Q: The target is dTTP/UTP pyrophosphatase from Candidatus Izimaplasma: MKNNYILASKSPRRRELLKLLGIDFTINASNICEDLKEGLTNEEIVMDLAFQKAEDILKNSIGSIVLGFDTLVILDGIPLGKPKDRSDAFIMIKSLSGRKHRVLTGCAILGEDIKDIFYDYADVYFNEMSVDEINEYLDTDEPYDKAGAYGIQGYGAKYIKKIEGDYYSVMGVPLQKLYNKLRDL

The starting minibinder is: GYYILKYMKIVYTEVTDDYTLVVGAKRVEDEDDPNHYIYVFLVVIYDKDGELVDFQWIKSDKKLEDDDEELPVSVKVSKDDDGKYVVEVTQLDN

Predicted structure:
């Protein structure tokens, strides 16, 4: 793949995952205030937010292909964002405890004549967590920069009963779909 | 960052000497009847020192079709015999 790629994300996890595609890329993440449009489905929200991040970077990156991402944790139709503080994180983890939820990751591939926006998902099942287990987890630094207040790759891994679907979308990149689309460019 | 209330609208707030209560609301597809929508409420209660006391998810029993108008809500707060807050959220018909 011989294009100039830009990753529009500061996420270290997305950076490491993108390396698995065997492409060279630079990092240039947007500081935009996300515009959350009304009337969208959760899938449309995650794709539109991915698009906004990539579009912001593309406007000053002529000749590059910009990759934008967004991840939502969906419980009973309600998106759970990143927690504001410990109280938010407690509400999120307690609500996910012992239940199934869906993780959506949207991706935007933008270039001069390129606009491809898609998503993938997985269903994630939590074991029941006691209040003590929740508080021990919230005492780590892992919850506070992640949608739904958890990650599957660190301390939260021991609370995950199973994952059905695209594992890499839970980590923040719909890796297989992205690879296929970039290969076809 | 963003938090759970980013995707919900605050429809009720009550501050007393004993607590602060916030209710957020969002319309979602009804899983039991996908041709209809329902409101889901998140109730969060903090004590006078700002510490989280409790929270509750409440699914409305009123089914909505395509159009929604945000309806006013009535909120009743009490305590049970164990001192736990009991919150009732009712969508008003007007």
């Amino acid at each position: 793949m011989k294009n100039n790629y830009i990753l529009a994300s500061k996420s270290p996890r997305r950076r490491e995952l993108l390396k698995l595609l065997g492409i060279d890329f630079t990092i240039n993440a947007s500081n935009i205030c996300e515009d959350l449009k009304e009337g969208l489905t959760n899938e449309e929200i995650v794709m539109d937010l991915a698009f906004q991040k990539a579009e912001d970077i593309l406007k000053n990156s002529i000749g590059s292909i910009v990759l934008g991402f967004d991840t939502l944790v969906i419980l009973d139709g309600i998106p759970l964002g990143k927690p504001k503080d410990r109280s938010d994180a407690f509400i999120m983890i307690k609500s996910l405890s012992g239940r199934k939820h869906r993780v959506l990751t949207g991706c935007a591939i933008l270039g001069e004549d390129i606009k491809d926006i898609f998503y993938d998902y997985a269903d994630v099942y939590f074991n029941e967590m006691s209040v003590d287990e929740i508080n021990e987890y919230l005492d780590t630094d892992e919850p506070y920069d992640k949608a739904g207040a958890y990650g599957i790759q660190g301390y939260g891994a021991k609370y995950i009963k199973k994952i059905e679907g695209d594992y890499y979308s839970v980590m923040g990149v719909p890796l297989q779909k992205l690879y296929n689309k970039l290969r076809d460019l | 960052g963003y938090y759970i209330l980013k995707y919900m609208k605050i429809v009720y707030t009550e501050v007393t000497d004993d607590y602060t209560l916030v209710v957020g609301a969002k319309r979602v597809e009804d899983e039991d009847d996908p041709n209809h929508y329902i409101y889901v409420f998140l109730v969060v209660i903090y004590d006078k020192d700002g510490e989280l006391v409790d929270f509750q998810w409440i699914k409305s029993d009123k089914k909505l079709e395509d159009d929604d108008e945000e309806l006013p809500v009535s909120v009743k707060v009490s305590k049970d015999d164990d001192g736990k807050y009991v919150v009732e959220v009712t969508q008003l018909d007007n």

A: Every structure and outcome here is a computed prediction, not a laboratory measurement.

Q: Are the binder substitutions Y2R, K26H and V28T predicted to be good or bad for binding?

A: Bad. Loop residue R2 gains salt bridges to target E34 and D70, but in strand 2, H26 loses target P79 and T28 loses target I78. The lost packing may outweigh the new charge pairs, so the starting design remains the reference.

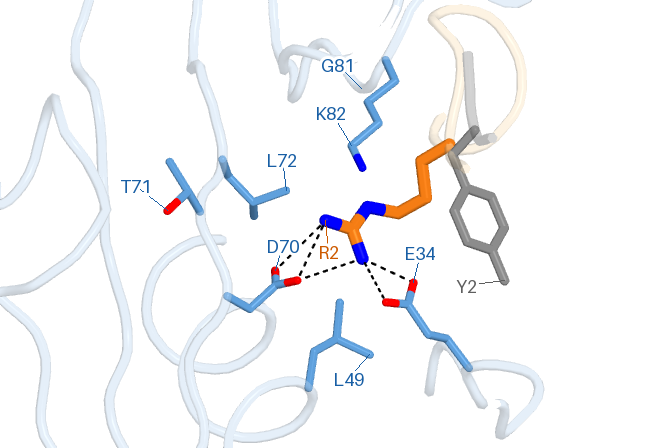
Y2R near target E34, D70 and K82, with the old side chain gray, the new one orange and target residues blue. The close-ups each come from a single predicted structure, whose polar contacts are dashed; the text follows the consensus of the predictions, so the two can differ.

Q: Do V28N, V40W and V44Y make a better predicted binder?

A: No, a far worse one, with no reliable pose. These strand valines pack against target G77, I78 and I91. A polar amide and two large rings may fit those nonpolar contacts poorly.

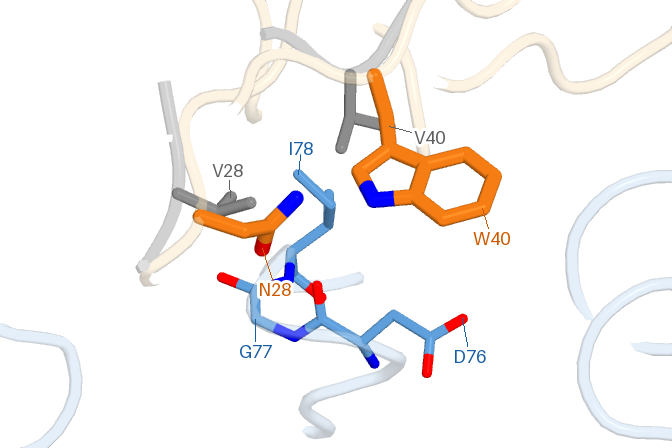
V28N and V40W, laid onto the earlier pose, near target D76, G77 and I78.

Q: Would Y2E, K26V and W57M strengthen the modelled grip?

A: No, they weaken it greatly, leaving the pose uncertain. In strand 4, W57 packs against target I78 and hydrogen-bonds to S95. Methionine lacks its ring and donor, while valine lacks lysine's reach toward target P79. Either could matter.

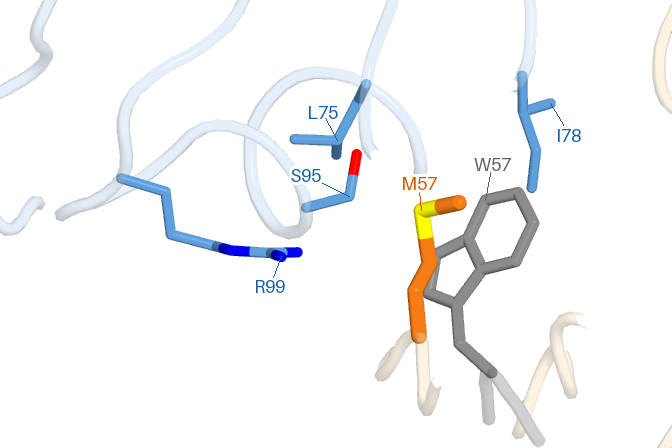
W57M near target I78 and S95.

Q: I wonder whether Y2R, Y7R and T20I weaken predicted binding.

A: Yes, they do. R2 again pairs with target E34 and D70, but binder K6 loses its own bridge to E34, so the two may compete. Loop residue 7 keeps target L36 and P79 but loses L72, a patch that probably suits a ring better. Position 20, in strand 2, makes no lasting contact either way.

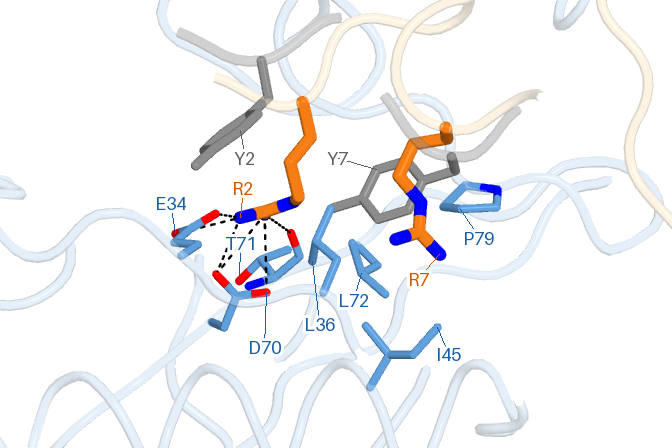
Y2R and Y7R near target E34, L36, D70, L72 and P79.

Q: I can only afford predicted improvements. Does the trial with Y2I, K6A and L52M qualify?

A: It doesn't; predicted binding goes down. All three sit in loops. Alanine at 6 gives up the bridge to target E34 and most of the packing on L36, a plausible cost. M52 keeps target F90 and I91 but loses S87, and I2 finds no stable partner.

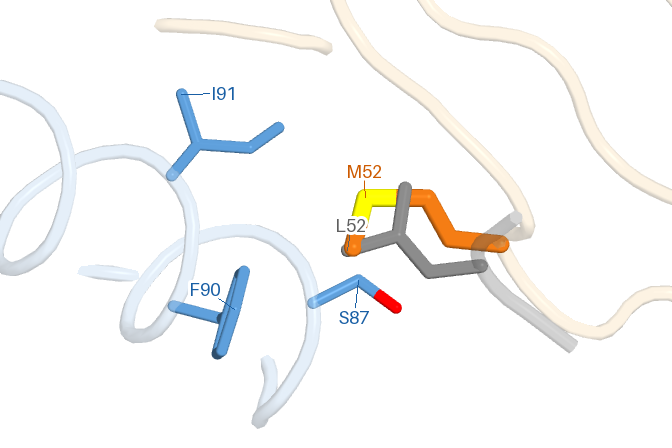
L52M near target S87, F90 and I91.

Q: Do Y3N, I4V and K26R make a weaker predicted binder?

A: No, a stronger one, and all three enter the reference. In the N-terminal loop, N3 still packs on target K84 and adds a hydrogen bond to the K82 backbone. The backbones of N3 and V4 bond to target D88, and V4 extends its packing from M92 to D88 and I91. R26 keeps target I78 and P79 while hydrogen-bonding to N42. The added bonds probably help, though no substitution can claim the gain alone.

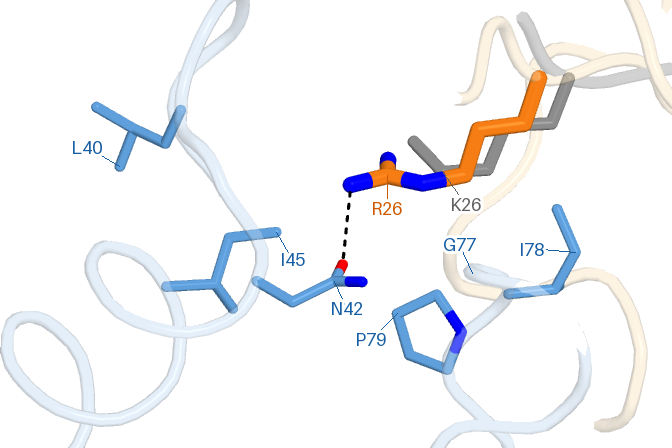
K26R near target N42, I78 and P79.

Q: Good or bad for predicted binding: Y2L, L5F and V73I?

A: Good, and this becomes the reference. Position 2 only grazes target D88 before and after, while loop position 5 and position 73, in strand 5, have no consistent contact. Binder N3 gains packing on target P83, and binder K59 loses a salt bridge to target D76. These contacts don't clearly explain the gain.

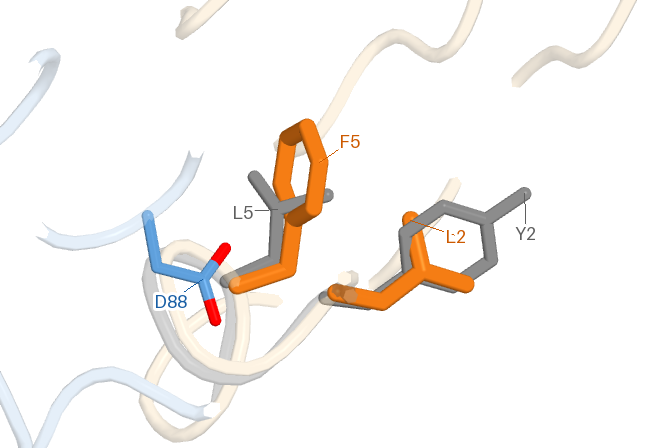
Y2L and L5F, with target D88.

Q: Do G1A, N3Q and R26K improve the binder in the predictions?

A: No, they make it worse. A1 loses glycine's backbone bond to target D85, the longer Q3 loses the bond to the target K82 backbone, and K26 loses the one to target N42. Packing largely survives, which suggests that these hydrogen bonds matter.

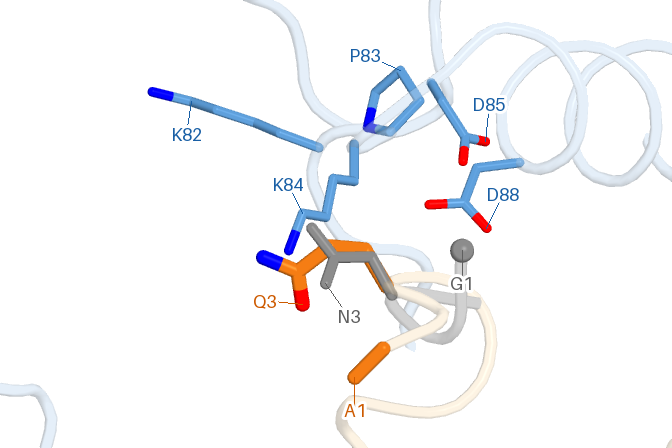
N3Q and G1A near target K82, P83, K84, D85 and D88.

Q: Would N3F, Y7R and F55Y tighten the predicted grip?

A: No, it weakens sharply, and no dependable pose emerges. Phenylalanine cannot make N3's side-chain hydrogen bond, and arginine brings charge to the nonpolar patch at target L36, L72 and P79. In strand 4, Y55 adds a hydroxyl where F55 packs on target F90, I91 and K94. Any could contribute.

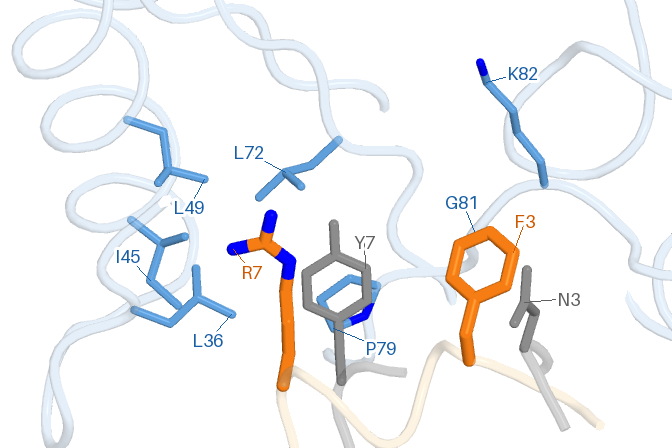
Y7R and N3F near target L36, L72, P79 and K82.

Q: Might N3R, V44M and K59R weaken the modelled binding?

A: Yes, greatly. R3 loses asparagine's hydrogen bonds and sits near target K84, where like charges probably repel. M44 still packs on target I91, but R59, in strand 4, only brushes target D76. Binder R26 also loses its bond to target N42.

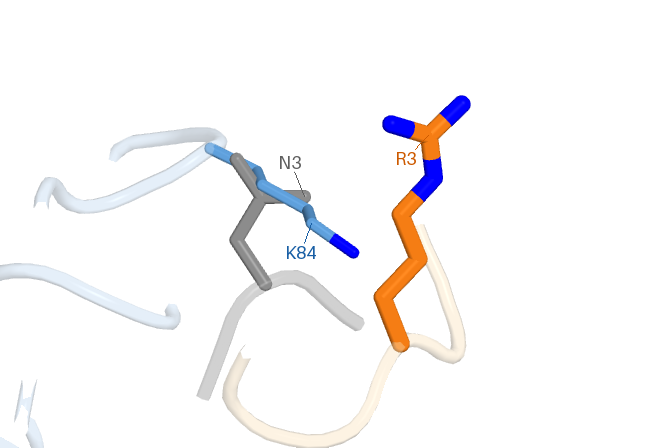
N3R near target K84, with the old binder laid onto the new pose.

Q: My budget covers only predicted gains. Do G1K, R26T and V44I qualify?

A: They don't; predicted binding falls. K1 loses the backbone bond to target D85. T26 keeps target I78 but seems too short for N42 and P79. I44 retains target I91, although binder V4 loses it.

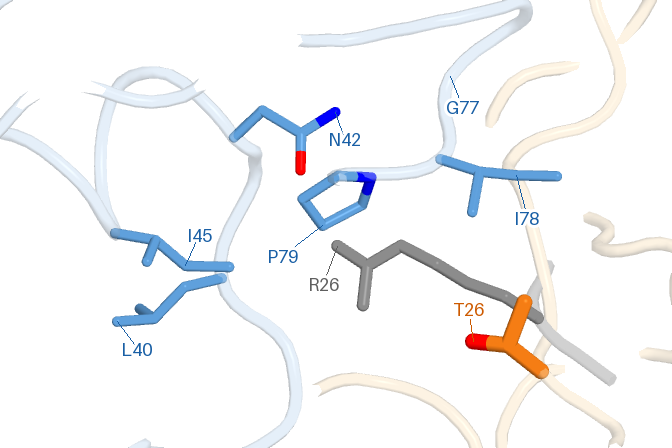
R26T near target N42, I78 and P79.

Q: Are R26E, V28D and F55Y expected to make a weaker binder?

A: Yes, much weaker, with no trustworthy pose. Two acids replace residues that pack around target I78, close to acidic D76, so buried charge and repulsion are plausible causes. The effect of Y55's hydroxyl can't be separated from theirs.

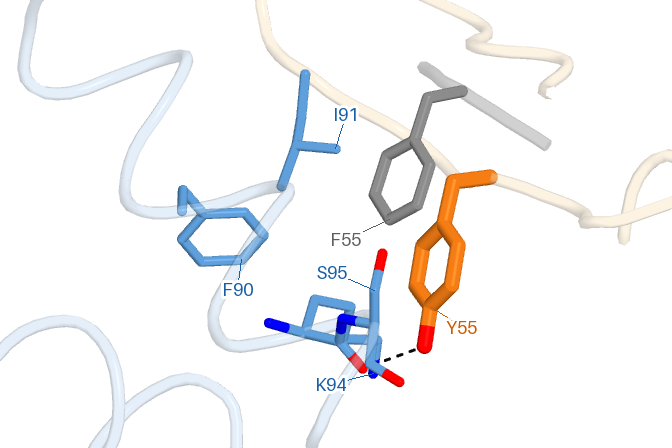
F55Y near target F90, I91 and K94.

Q: Are G1E, L2R and N3Y good or bad for computed binding?

A: Bad. R2 gains a salt bridge to target D85, and binder K59 regains its bridge to target D76. However, E1 loses the backbone bond to D85, and Y3 packs on target K82 without hydrogen-bonding to it. The new charge pairs apparently don't compensate.

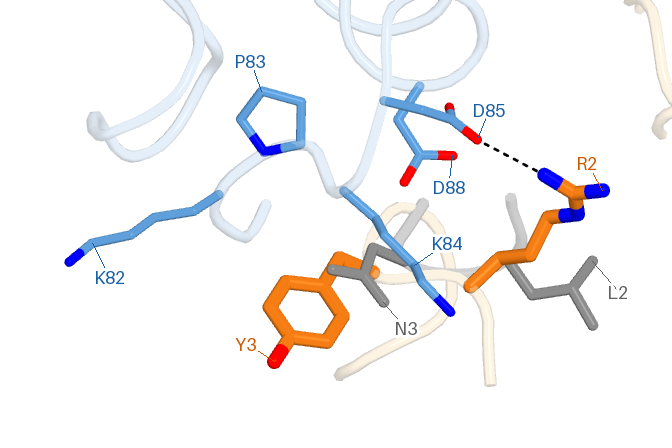
N3Y and L2R near target K82, K84, D85 and D88.

Q: Do N3V, Y7W and R26E give a better modelled binder?

A: No, a far worse one. W7 keeps tyrosine's contacts and adds target I45, but V3 retains only target K84, and E26 only target I78. Binder G1 also loses target D85. These losses could mask any benefit from the larger ring.

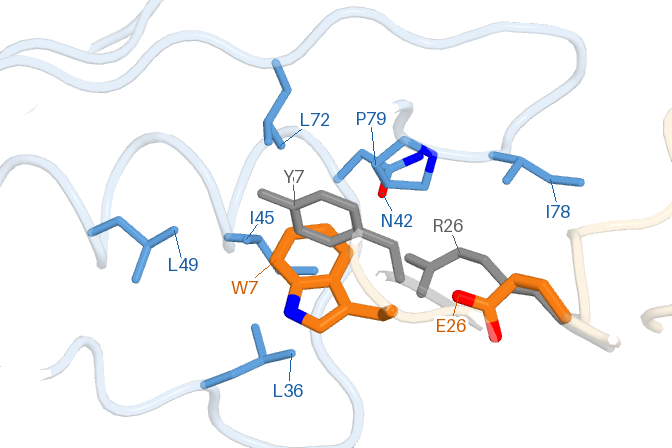
Y7W and R26E near target L36, N42, I45, L72, I78 and P79.

Q: Would N3M, V28R and V40Y strengthen the computed grip?

A: No, they weaken it severely. M3 keeps only target K84, and binder G1 again loses target D85. R28 bonds to the target D76 backbone but leaves I78, which Y40 still touches. A loosened N-terminal loop is one likely cost.

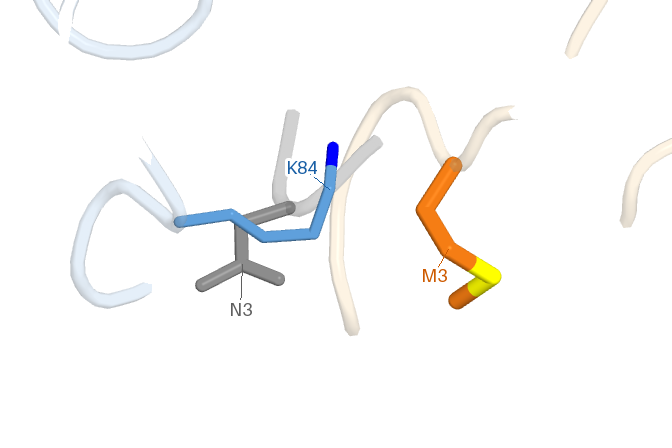
N3M near target K84, with the old binder laid onto the new pose.

Q: I wonder if L2E, N3D and L52K make a weaker predicted binder.

A: Yes, far weaker. E2 has no steady partner. D3 bonds to the target K84 backbone instead of K82's and brings negative charge near target D88. K52 pairs with target D85 and D88 but abandons F90 and I91, and binder F55 loses F90 too. Trading nonpolar packing for salt bridges appears costly here.

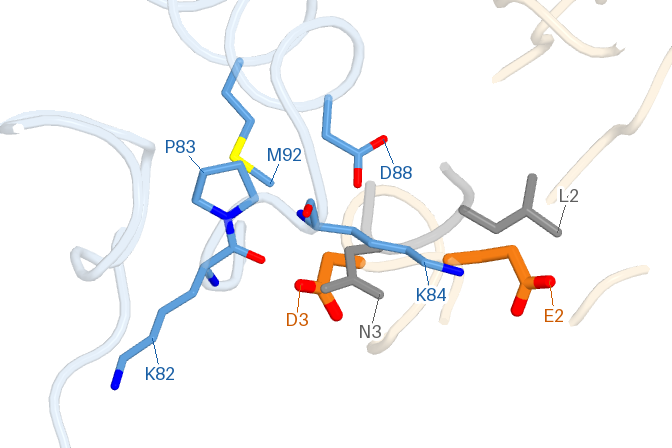
N3D and L2E near target K82, K84 and D88.

Q: Which design is best overall?

A: The one carrying Y2L, Y3N, I4V, L5F, K26R and V73I. Its predicted binding is far better than the start's, with a confidently modelled interface: GLNVFKYMKIVYTEVTDDYTLVVGARRVEDEDDPNHYIYVFLVVIYDKDGELVDFQWIKSDKKLEDDDEELPISVKVSKDDDGKYVVEVTQLDN

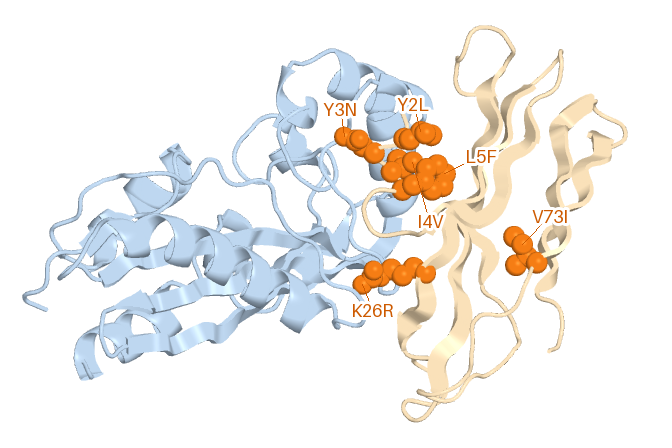
The final complex, with the target pale blue, the binder pale orange and side chains changed from the start as orange spheres.

Q: What does this target want from a binder?

A: The predictions favor nonpolar packing supported by well-placed hydrogen bonds, though every trial combines substitutions, so individual preferences are inferences. Binder V28, V40 and W57 cover target I78. V4, V44, L52 and F55 meet the target helix around I91, and Y7's ring covers target L36, L72 and P79.

Among polar contacts, they favor G1's backbone against target D85, a small neutral asparagine at 3 for the target K82 backbone, lysine at 6 for target E34, and arginine at 26, which spans target I78 and P79 and reaches N42.

They disfavor charge or bulk at 3, short or acidic residues at 26, charge at 7, 28 or 52, and salt bridges gained at the expense of existing packing or hydrogen bonds.